The target is a desulfoferrodoxin ferrous iron-binding domain-containing protein from Roseobacteraceae.

Target sequence: MRHICLTFAAVLIAGPLLAHEPEILGVRVEKSGTGLQVAVTLMHPDTGWDHYVDGWEVLDAEGNRLGYRLLHHPHVEEQPFTRSLNDLALPDGAQEIFVRAHCSVDGWNSEIFRVALEP

Starting antibody Fv, numbered sequentially along each chain: VH: EVQLQESGPSLVKPSQTLSLTCSVTGVSRKNYIVNWIRKFPGNKFEYMGYILYSGITVYNPSLKSRISFTRDTSKNQFYLKLNSVTTEDTATYYCAILLEDIWGAGTTVTVSS VL: DVVMTQSPVSLPVSLGDQASISCRSSQSLLHDDDGDQLHWFLQKPGQSPKLLIYKASDRASGVPDRFSGSGSGTDFTFKISRVEAEDLGVYFCFQNTENRFTFGGGTKLEIK

In silico complex, binder last:
């Protein structure tokens, strides 16, 4: 640590954390009665309970949570994987929803996945 | 071994806020889920909601307007607040890590003037 | 919300009898590829609840094989093949699909 470690330590901390964000591969939305069924397909290099995708949420255009899907366990071997929420309440006249996933280490995805709703 | 212990007042007056603490010891990981559950007189359970170690919360819709969960990860403590209590909130309150079958001993709270 | 209907409310038995408890849900608990999200707990007087059966039919660690669970979807059954005195208490079914969790109303197992 005599000539290069100060700048090197800062770079190491910042770089690796962003590589762990969950990847949303697709979202399927179906209207059922007065609610929504939302199915989200994810890819993430889960390693076990120390590092896994632990949930995802559905937001309206104002950023309010419409639903949260807890992922009950790691998916080390099952990749990609799909999990769903049923009977989400949809505000009248809503034209879009947004999805983001949460990693136990990296937190929420930096980018939000937009889904246009069919009229 | 992982242990949970609830603490807080045993008596709360109507219209006040009930505040409880769940203290978690013996856990080495930072990704567990603390569930809040209460049991009414007459042996009926109500699931109140959960908070992840990360701070993500989910509440029972029947309580959503009155309840909040917070935590302090530096102390491994998880907090429940229930506003505007009535005698119907008299119950034994538990915190639990349900996936691992780990429950606190419970704390009985009576709401009475 | 998923409504859990448990019956009977009280189940008097003699020691050595078989006991059977029913739990019905308002919607399927067979959710995604995670199996049936239905679990059975026992709470003895003065104790915290203890998990007996998870995912409808799997016994928790240390639970005797006289305890069993069956069913799928919306209709579930919990059985004790031979009731012992230590089995007395209140039994609850519990579901944890998606993001909201609910308990059944409870079944008190007691001696005739």
């Amino acid at each position: 640590m005599r000539h290069i470690c100060l700048t090197f330590a800062a770079v190491l901390i910042a770089g690796p954390l962003l590589a762990h964000e969950p990847e949303i591969l697709g979202v399927r939305v179906e209207k059922s009665g007065t609610g929504l069924q939302v199915a989200v397909t994810l890819m993430h290099p889960d390693t076990g309970w120390d590092h896994y995708v632990d949930g995802w949420e559905v937001l309206d255009a104002e950023g309010n949570r419409l639903g949260y899907r807890l992922l009950h366990h790691p998916h080390v071997e099952e990749q990609p994987f799909t999990r769903s929420l049923n009977d989400l309440a949809l505000p009248d006249g809503a034209q879009e929803i947004f999805v983001r996933a949460h990693c136990s280490v990296d937190g929420w995805n930096s980018e939000i996945f937009r889904v246009a709703l069919e009229p | 071994e992982v242990q949970l212990q609830e603490s807080g007042p045993s008596l709360v007056k109507p219209s006040q806020t009930l505040s409880l603490t769940c203290s978690v010891t013996g856990v080495s990981r930072k990704n567990y889920i603390v569930n809040w559950i209460r049991k009414f007189p007459g042996n009926k359970f109500e699931y109140m909601g959960y908070i992840l170690y990360s701070g993500i919360t989910v509440y029972n819709p029947s309580l959503k307007s009155r309840i909040s969960f917070t935590r302090d990860t530096s102390k491994n403590q998880f907090y429940l607040k229930l506003n505007s209590v009535t005698t119907e909130d008299t119950a034994t309150y538990y915190c639990a890590i349900l996936l691992e079958d780990i429950w606190g001993a419970g704390t009985t709270v009576t709401v009475s003037s | 919300d998923v409504v859990m209907t448990q019956s009977p409310v009280s189940l008097p038995v003699s020691l050595g009898d078989q006991a059977s408890i029913s739990c019905r849900s308002s919607q399927s608990l067979l959710h995604d590829d995670d199996g049936d999200q239905l679990h059975w707990f026992l709470q003895k007087p003065g104790q915290s609840p203890k998990l007996l059966i998870y995912k409808a039919s799997d016994r928790a660690s240390g639970v005797p094989d006289r305890f069993s669970g069956s069913g799928s979807g919306t209709d579930f059954t919990f059985k004790i093949s031979r009731v012992e005195a230590e089995d007395l208490g209140v039994y609850f079914c519990f579901q944890n699909t998606e993001n909201r969790f609910t308990f059944g109303g409870g079944t008190k197992l007691e001696i005739k």

Every structure and every verdict on binding here comes from computation, not from experiment.

## Trial 1: light 32 and 96

Light D32W + N96L is strongly disfavored by the calculation, so the starting design remains the parent. In CDR-L1, light Asp32 forms a salt bridge with target Arg69 and hydrogen-bonds to target Ser84, while the backbone of light Asn96 in CDR-L3 bonds to target His72. The mutant cannot be placed reliably. Bulky, uncharged tryptophan is plausibly a poor substitute for the aspartate, though the two mutations are not separated.

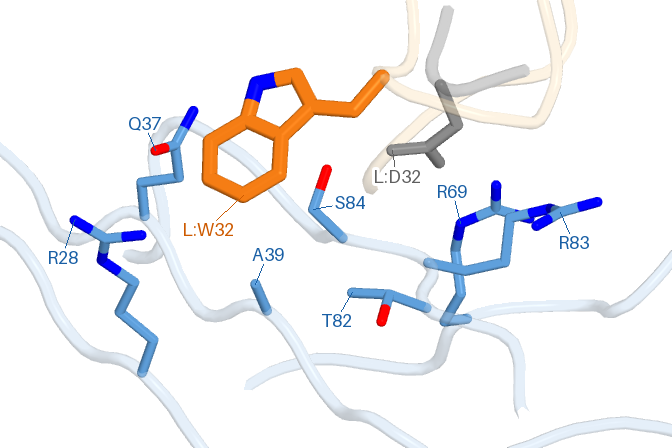
Light D32W, with the old side chain gray, the new one orange, and target residues including Arg69, Arg83 and Ser84 blue. Only one of the repeated predictions is pictured each time, with dashes for its possible hydrogen bonds; a bond that most other predictions lack is treated as absent in the text.

## Trial 2: light 98

Light E98R is expected to hurt considerably and is dropped. The parent's light Glu98, in CDR-L3, rests against target Leu85 and Asn86 and hydrogen-bonds to the latter. No dependable complex emerges with arginine. One possible reason is that a long, positively charged side chain is unwelcome on a target face that already carries Arg69.

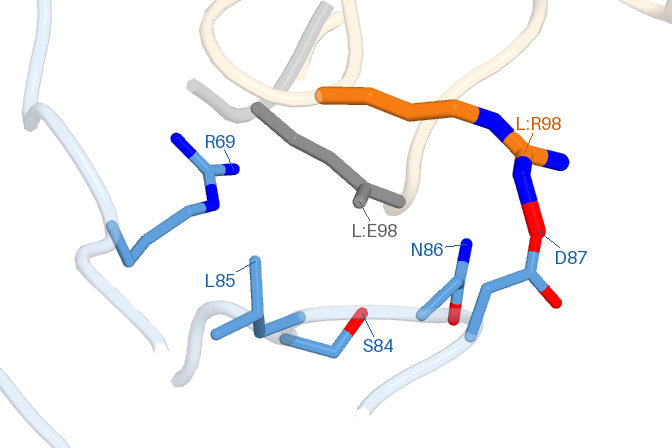
Light E98R beside target Arg69, Leu85, Asn86 and Asp87.

## Trial 3: heavy 33 and 99

For heavy I33Q + L99R the predicted effect is negative, and the parent stays. Heavy Ile33 in CDR-H1 packs against target Leu70, which glutamine only grazes. In CDR-H3, heavy Arg99 makes fuller contact with target Trp49 and His72 than leucine does and bonds to the His72 backbone. Elsewhere, light Glu98 loses a hydrogen bond to target Asn86. The new contacts may not repay the loss of nonpolar packing and the cost of partly burying a charge.

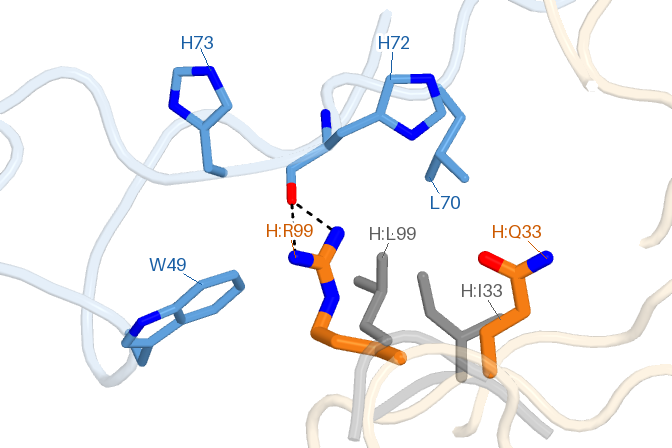
Heavy I33Q + L99R with target Trp49, Leu70, His72 and His73.

## Trial 4: light 32

Light D32Q has a large negative predicted effect and is not kept. Glutamine can still form hydrogen bonds, but it is longer than aspartate and lacks the charge that pairs with target Arg69. The mutant has no trustworthy placement, so the mechanism is an inference: this position probably needs a short acid that reaches target Arg69 and Ser84 together.

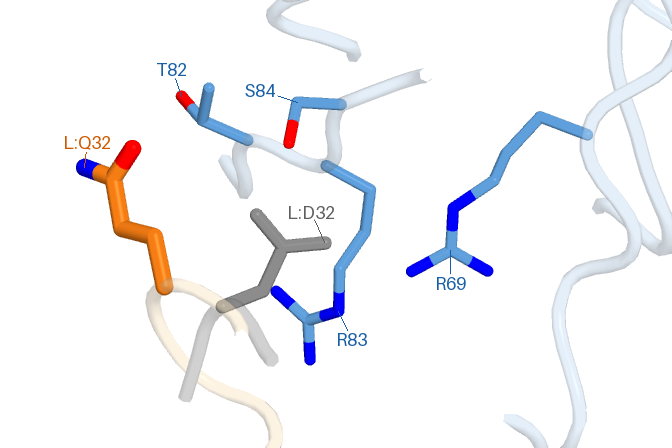
Light D32Q among target Arg69, Thr82, Arg83 and Ser84.

## Trial 5: heavy 30

Heavy K30P is favored by the calculation and becomes the parent. Lysine at this CDR-H1 position has no lasting contact with the target, whereas proline sits against target Asp50. Neighboring heavy Arg29 gains contact with target Trp49, although heavy Asn31 loses its packing against target Tyr52. Proline restricts the backbone and may hold the loop in a shape that suits this edge of the site.

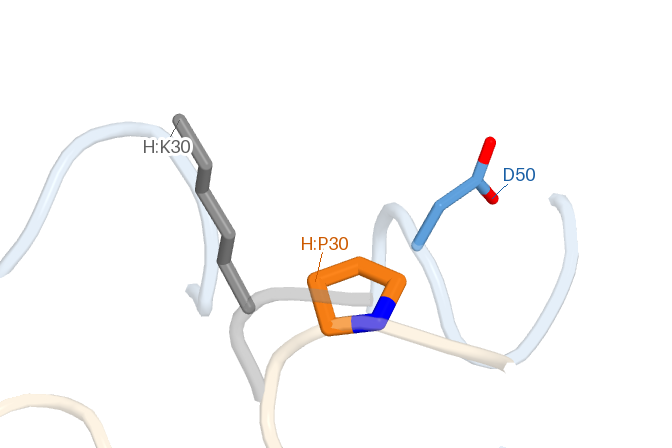
Heavy K30P next to target Asp50.

## Trial 6: heavy 30 and 31

Heavy P30F + N31S is expected to hurt, leaving the parent unchanged. Phenylalanine does not keep proline's contact with target Asp50 and finds no steady partner. Heavy Ser31 preserves the hydrogen bond to the backbone of target Trp49 but lacks the packing against target Ser104 that asparagine has in the parent. Either loss could contribute, and a larger hydrophobic side chain seems no replacement for proline's shape.

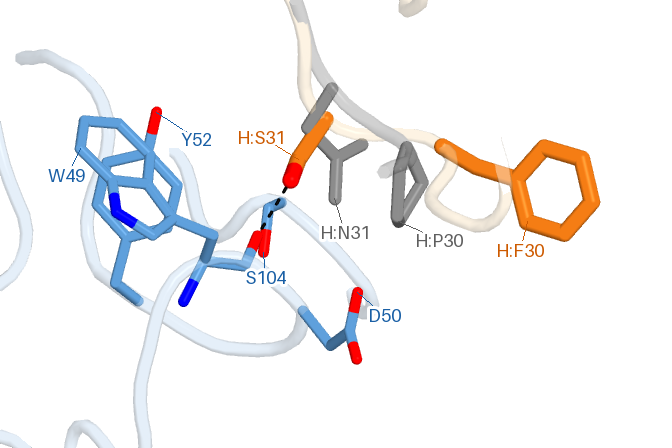
Heavy P30F + N31S with target Trp49, Asp50, Tyr52 and Ser104.

## Trial 7: heavy 52, light 31

The calculation heavily disfavors heavy L52P + light H31Y, and both are discarded. In the parent, heavy Leu52 of CDR-H2 touches target Asp54, and light His31 of CDR-L1 bonds to the backbone of target Ser84. The mutant's position on the target is uncertain. Proline might distort CDR-H2, or tyrosine might crowd CDR-L1, but these explanations cannot be told apart.

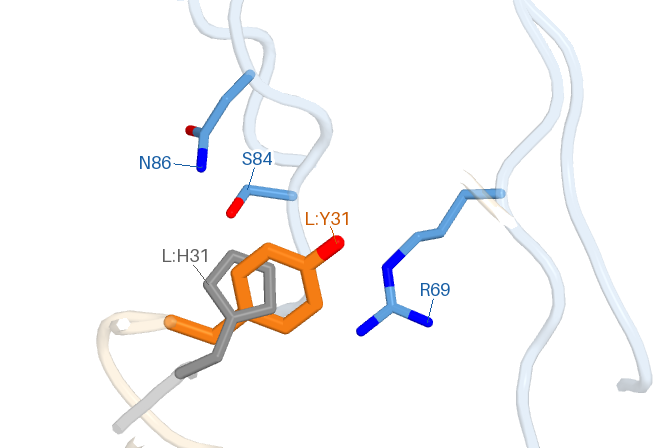
Light H31Y near target Arg69, Ser84 and Asn86.

## Trial 8: heavy 56, light 37 and 99

The predicted effect of heavy I56V + light Q37L + light N99D is positive, and all three pass into the parent. Heavy Val56 in CDR-H2 keeps isoleucine's contacts with target Tyr68, His102 and Trp108. Light Leu37 in CDR-L1 lies against target His72, which glutamine hardly reaches. Light Asp99 in CDR-L3 retains the bond to the backbone of target Tyr68 and adds packing there, while light Asp34 loses its bond to target His73. Fuller packing may explain the gain, but no single mutation can take the credit.

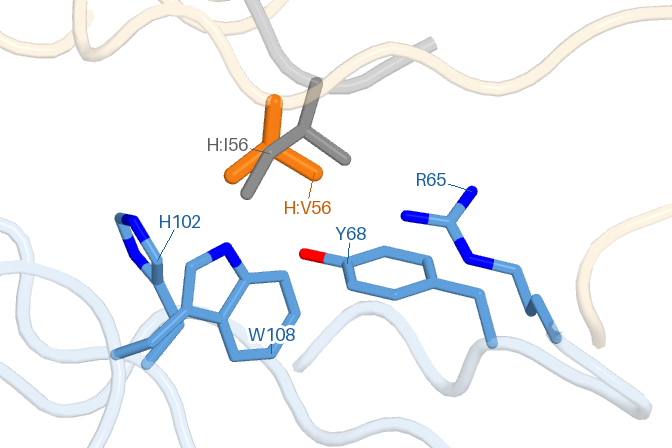
Heavy I56V with target Arg65, Tyr68, His102 and Trp108.

## Trial 9: heavy 50, light 97

Heavy Y50H + light T97I is expected to hurt badly and goes no further. Heavy Tyr50 in CDR-H2 covers target Tyr68 and Leu70, while light Thr97 in CDR-L3 has no consistent contact. The mutant yields no reliable complex. A smaller, more polar ring may cover that hydrophobic patch poorly, although isoleucine could also disturb the light-chain loop.

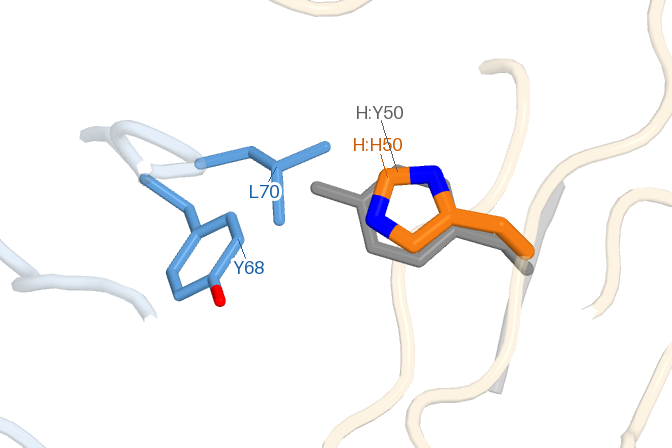
Heavy Y50H facing target Tyr68 and Leu70.

## Trial 10: heavy 99, light 31

Heavy L99M + light H31D is expected to help, and the pair is carried forward. Light Asp31 exchanges histidine's bond to the target Ser84 backbone for a salt bridge with target Arg69. Heavy Met99 has no steady contact, where leucine brushes target Trp49 and His72.

Nearby, light Asp33 gains hydrogen bonds to target His73 and His75 and packing against target Arg83. In return, light Asp34 loses a salt bridge to target Arg69, light Asp32 its packing against target Ser84, and heavy Asn31 a bond to the target Asp50 backbone. A better arrangement of acids around the target's arginines is a plausible explanation, though methionine's share is not isolated.

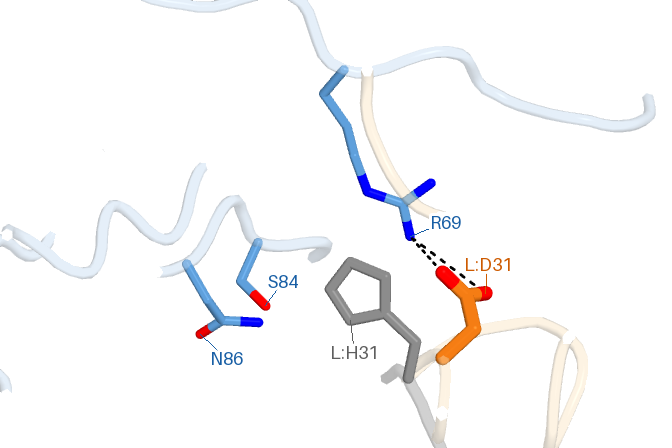
Light H31D near target Arg69, Ser84 and Asn86.

## Trial 11: light 33

For light D33Y the predicted effect is strongly negative, so the aspartate stays. Tyrosine removes a like-charge approach to target Glu78 and packs against target Thr82 and Arg83. However, it gives up the salt bridge to Arg83 and the bonds to target His73 and His75. Light Asp32 also loses its salt bridge to target Arg69 and its bond to the target Ser84 backbone. A new bridge from light Asp34 to target Arg83 apparently cannot make up for this loosened network.

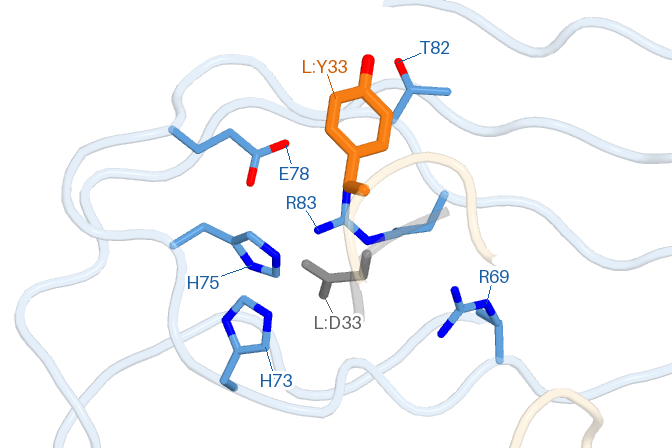
Light D33Y with target His73, His75, Glu78, Thr82 and Arg83.

## Trial 12: light 32, 34 and 37

Light D32N + D34H + L37Q is sharply disfavored by the calculation, and the parent stands. Light Asn32 loses the interactions with target Arg69 and Ser84 and only skims target Arg83. Light His34 keeps the parent's bond to target His73 and packs against it and target His72, but light Gln37 lets go of His72. Light Asp33 also loses its bond to target His75. Since asparagine is close to aspartate in size, the missing charge is a likely contributor, consistent with trial 4.

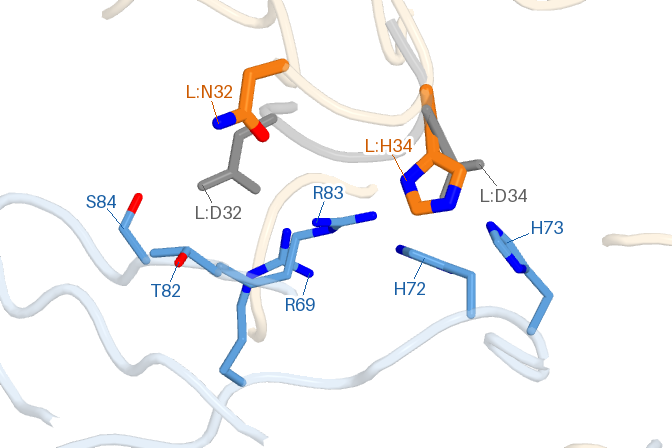
Light D32N + D34H among target Arg69, His72, His73, Arg83 and Ser84.

## Trial 13: heavy 30 and 56, light 31

A large negative effect is predicted for heavy P30L + heavy V56S + light D31T, and none is retained. In the parent, heavy Pro30 meets target Asp50, heavy Val56 sits against target Tyr68, His102 and Trp108, and light Asp31 pairs with target Arg69. The mutations remove a backbone restraint, a nonpolar surface and a charge at once. With no credible model of the complex, their shares remain unknown.

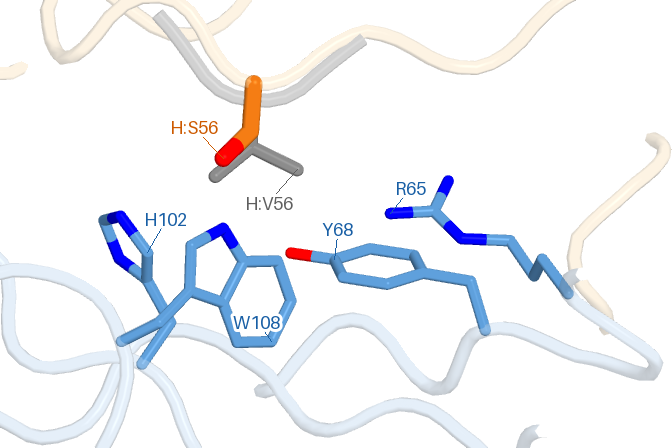
Heavy V56S beside target Tyr68, His102 and Trp108.

## Trial 14: light 33 and 101

Light D33K + F101W is expected to hurt severely and is set aside. Light Lys33 still touches target Arg83 but loses the salt bridge and the bonds to target His73 and His75. As in trial 11, light Asp32 also loses its bridge to target Arg69. Light Trp101 in CDR-L3 makes firmer contact with target Leu70 than phenylalanine does. Reversing a charge beside the target's arginines probably outweighs that added packing.

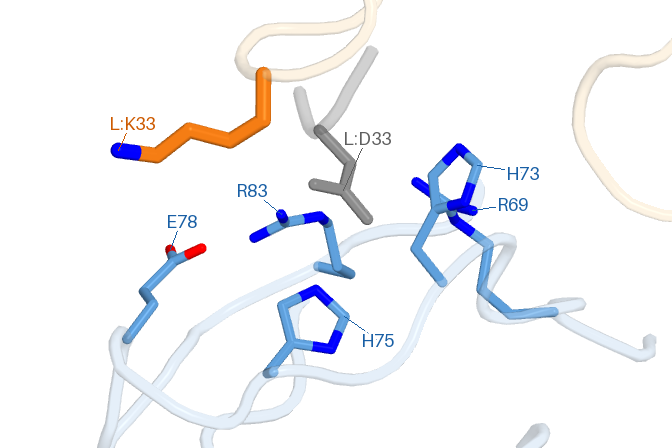
Light D33K with target Arg69, His73, His75, Glu78 and Arg83.

## Trial 15: heavy 53, light 98

The calculation favors heavy Y53K + light E98H, making this the new parent. Heavy position 53 in CDR-H2 has no stable target contact before or after, and light His98 gives up glutamate's contacts with target Leu85 and Asn86. Elsewhere, heavy Pro30 gains packing against target Trp49 and heavy Ser54 against target Ser104, while light Asp33 loses its bond to target His73 and light Asp99 leaves target Tyr68. These contacts do not clearly explain the improvement.

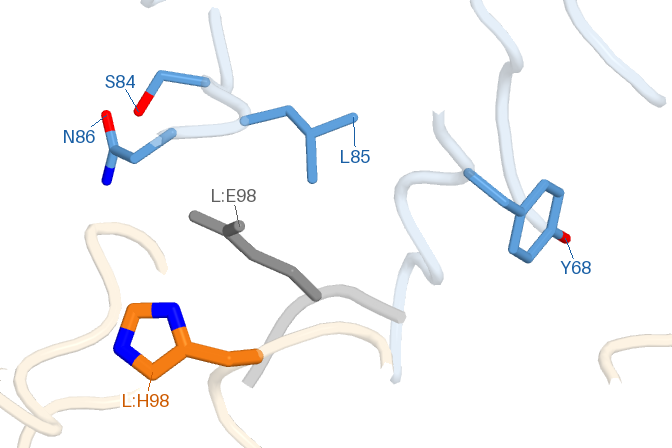
Light E98H near target Tyr68, Ser84, Leu85 and Asn86.

## Trial 16: heavy 30 and 56

Heavy P30K + V56I, which restores two starting residues, is strongly disfavored by the calculation and is not adopted. Heavy Lys30 touches target Asp50 but not Trp49, and heavy Ile56 meets the same target rings as valine. Heavy Asn31 trades its bond to the target Trp49 backbone for bonds to target Tyr52 and Asp54. Together with trial 5, this suggests that proline positions CDR-H1, though isoleucine may also carry a cost.

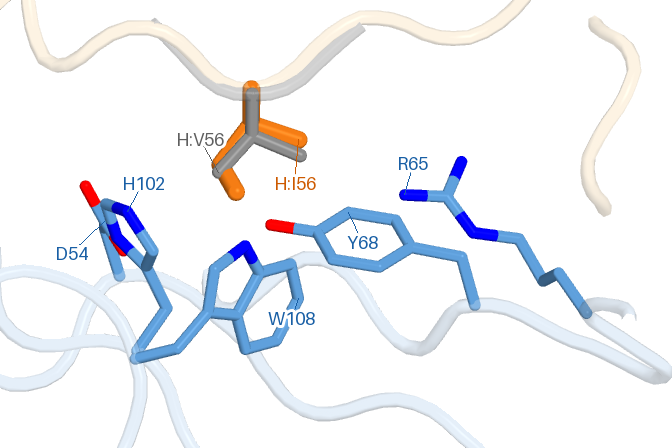
Heavy V56I with target Asp54, Tyr68, His102 and Trp108.

## The resulting design

The best design comes from trial 15, and its predicted interface is confident and far better than that of the start. It carries heavy K30P + Y53K + I56V + L99M and light H31D + Q37L + E98H + N99D.

Final sequence: VH: EVQLQESGPSLVKPSQTLSLTCSVTGVSRPNYIVNWIRKFPGNKFEYMGYILKSGVTVYNPSLKSRISFTRDTSKNQFYLKLNSVTTEDTATYYCAILMEDIWGAGTTVTVSS VL: DVVMTQSPVSLPVSLGDQASISCRSSQSLLDDDDGDLLHWFLQKPGQSPKLLIYKASDRASGVPDRFSGSGSGTDFTFKISRVEAEDLGVYFCFQNTHDRFTFGGGTKLEIK

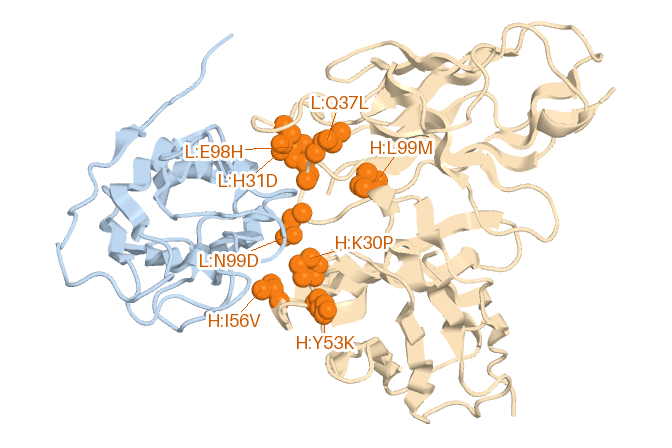
The whole final complex, with the target pale blue, the binder pale orange, and side chains that differ from the start as orange spheres.

## What this target wants

The predictions favor an acidic CDR-L1 facing the target's arginines and histidines. Light Asp31 and Asp32 pair with target Arg69, light Asp33 engages target Arg83 and His75, and light Asp34 bonds to target His73. The evidence is firmest at light 32 and 33, where single mutations away from aspartate are strongly disfavored.

Alongside this polar network, the favored designs offer hydrophobic side chains: heavy Ile33, Tyr50 and Leu52 around target Leu70, heavy Val56 against target Tyr68, His102 and Trp108, and light Leu37 on target His72. Support for these comes from combined mutations and is less certain. Proline at heavy 30, next to target Trp49 and Asp50, is favored on its own.

The calculations argue against neutralizing or reversing the CDR-L1 acids and, more tentatively, against making the hydrophobic contacts polar or putting proline at heavy 52. At light 98, glutamate's contacts appear dispensable and histidine is accepted, but arginine is predicted to hurt greatly.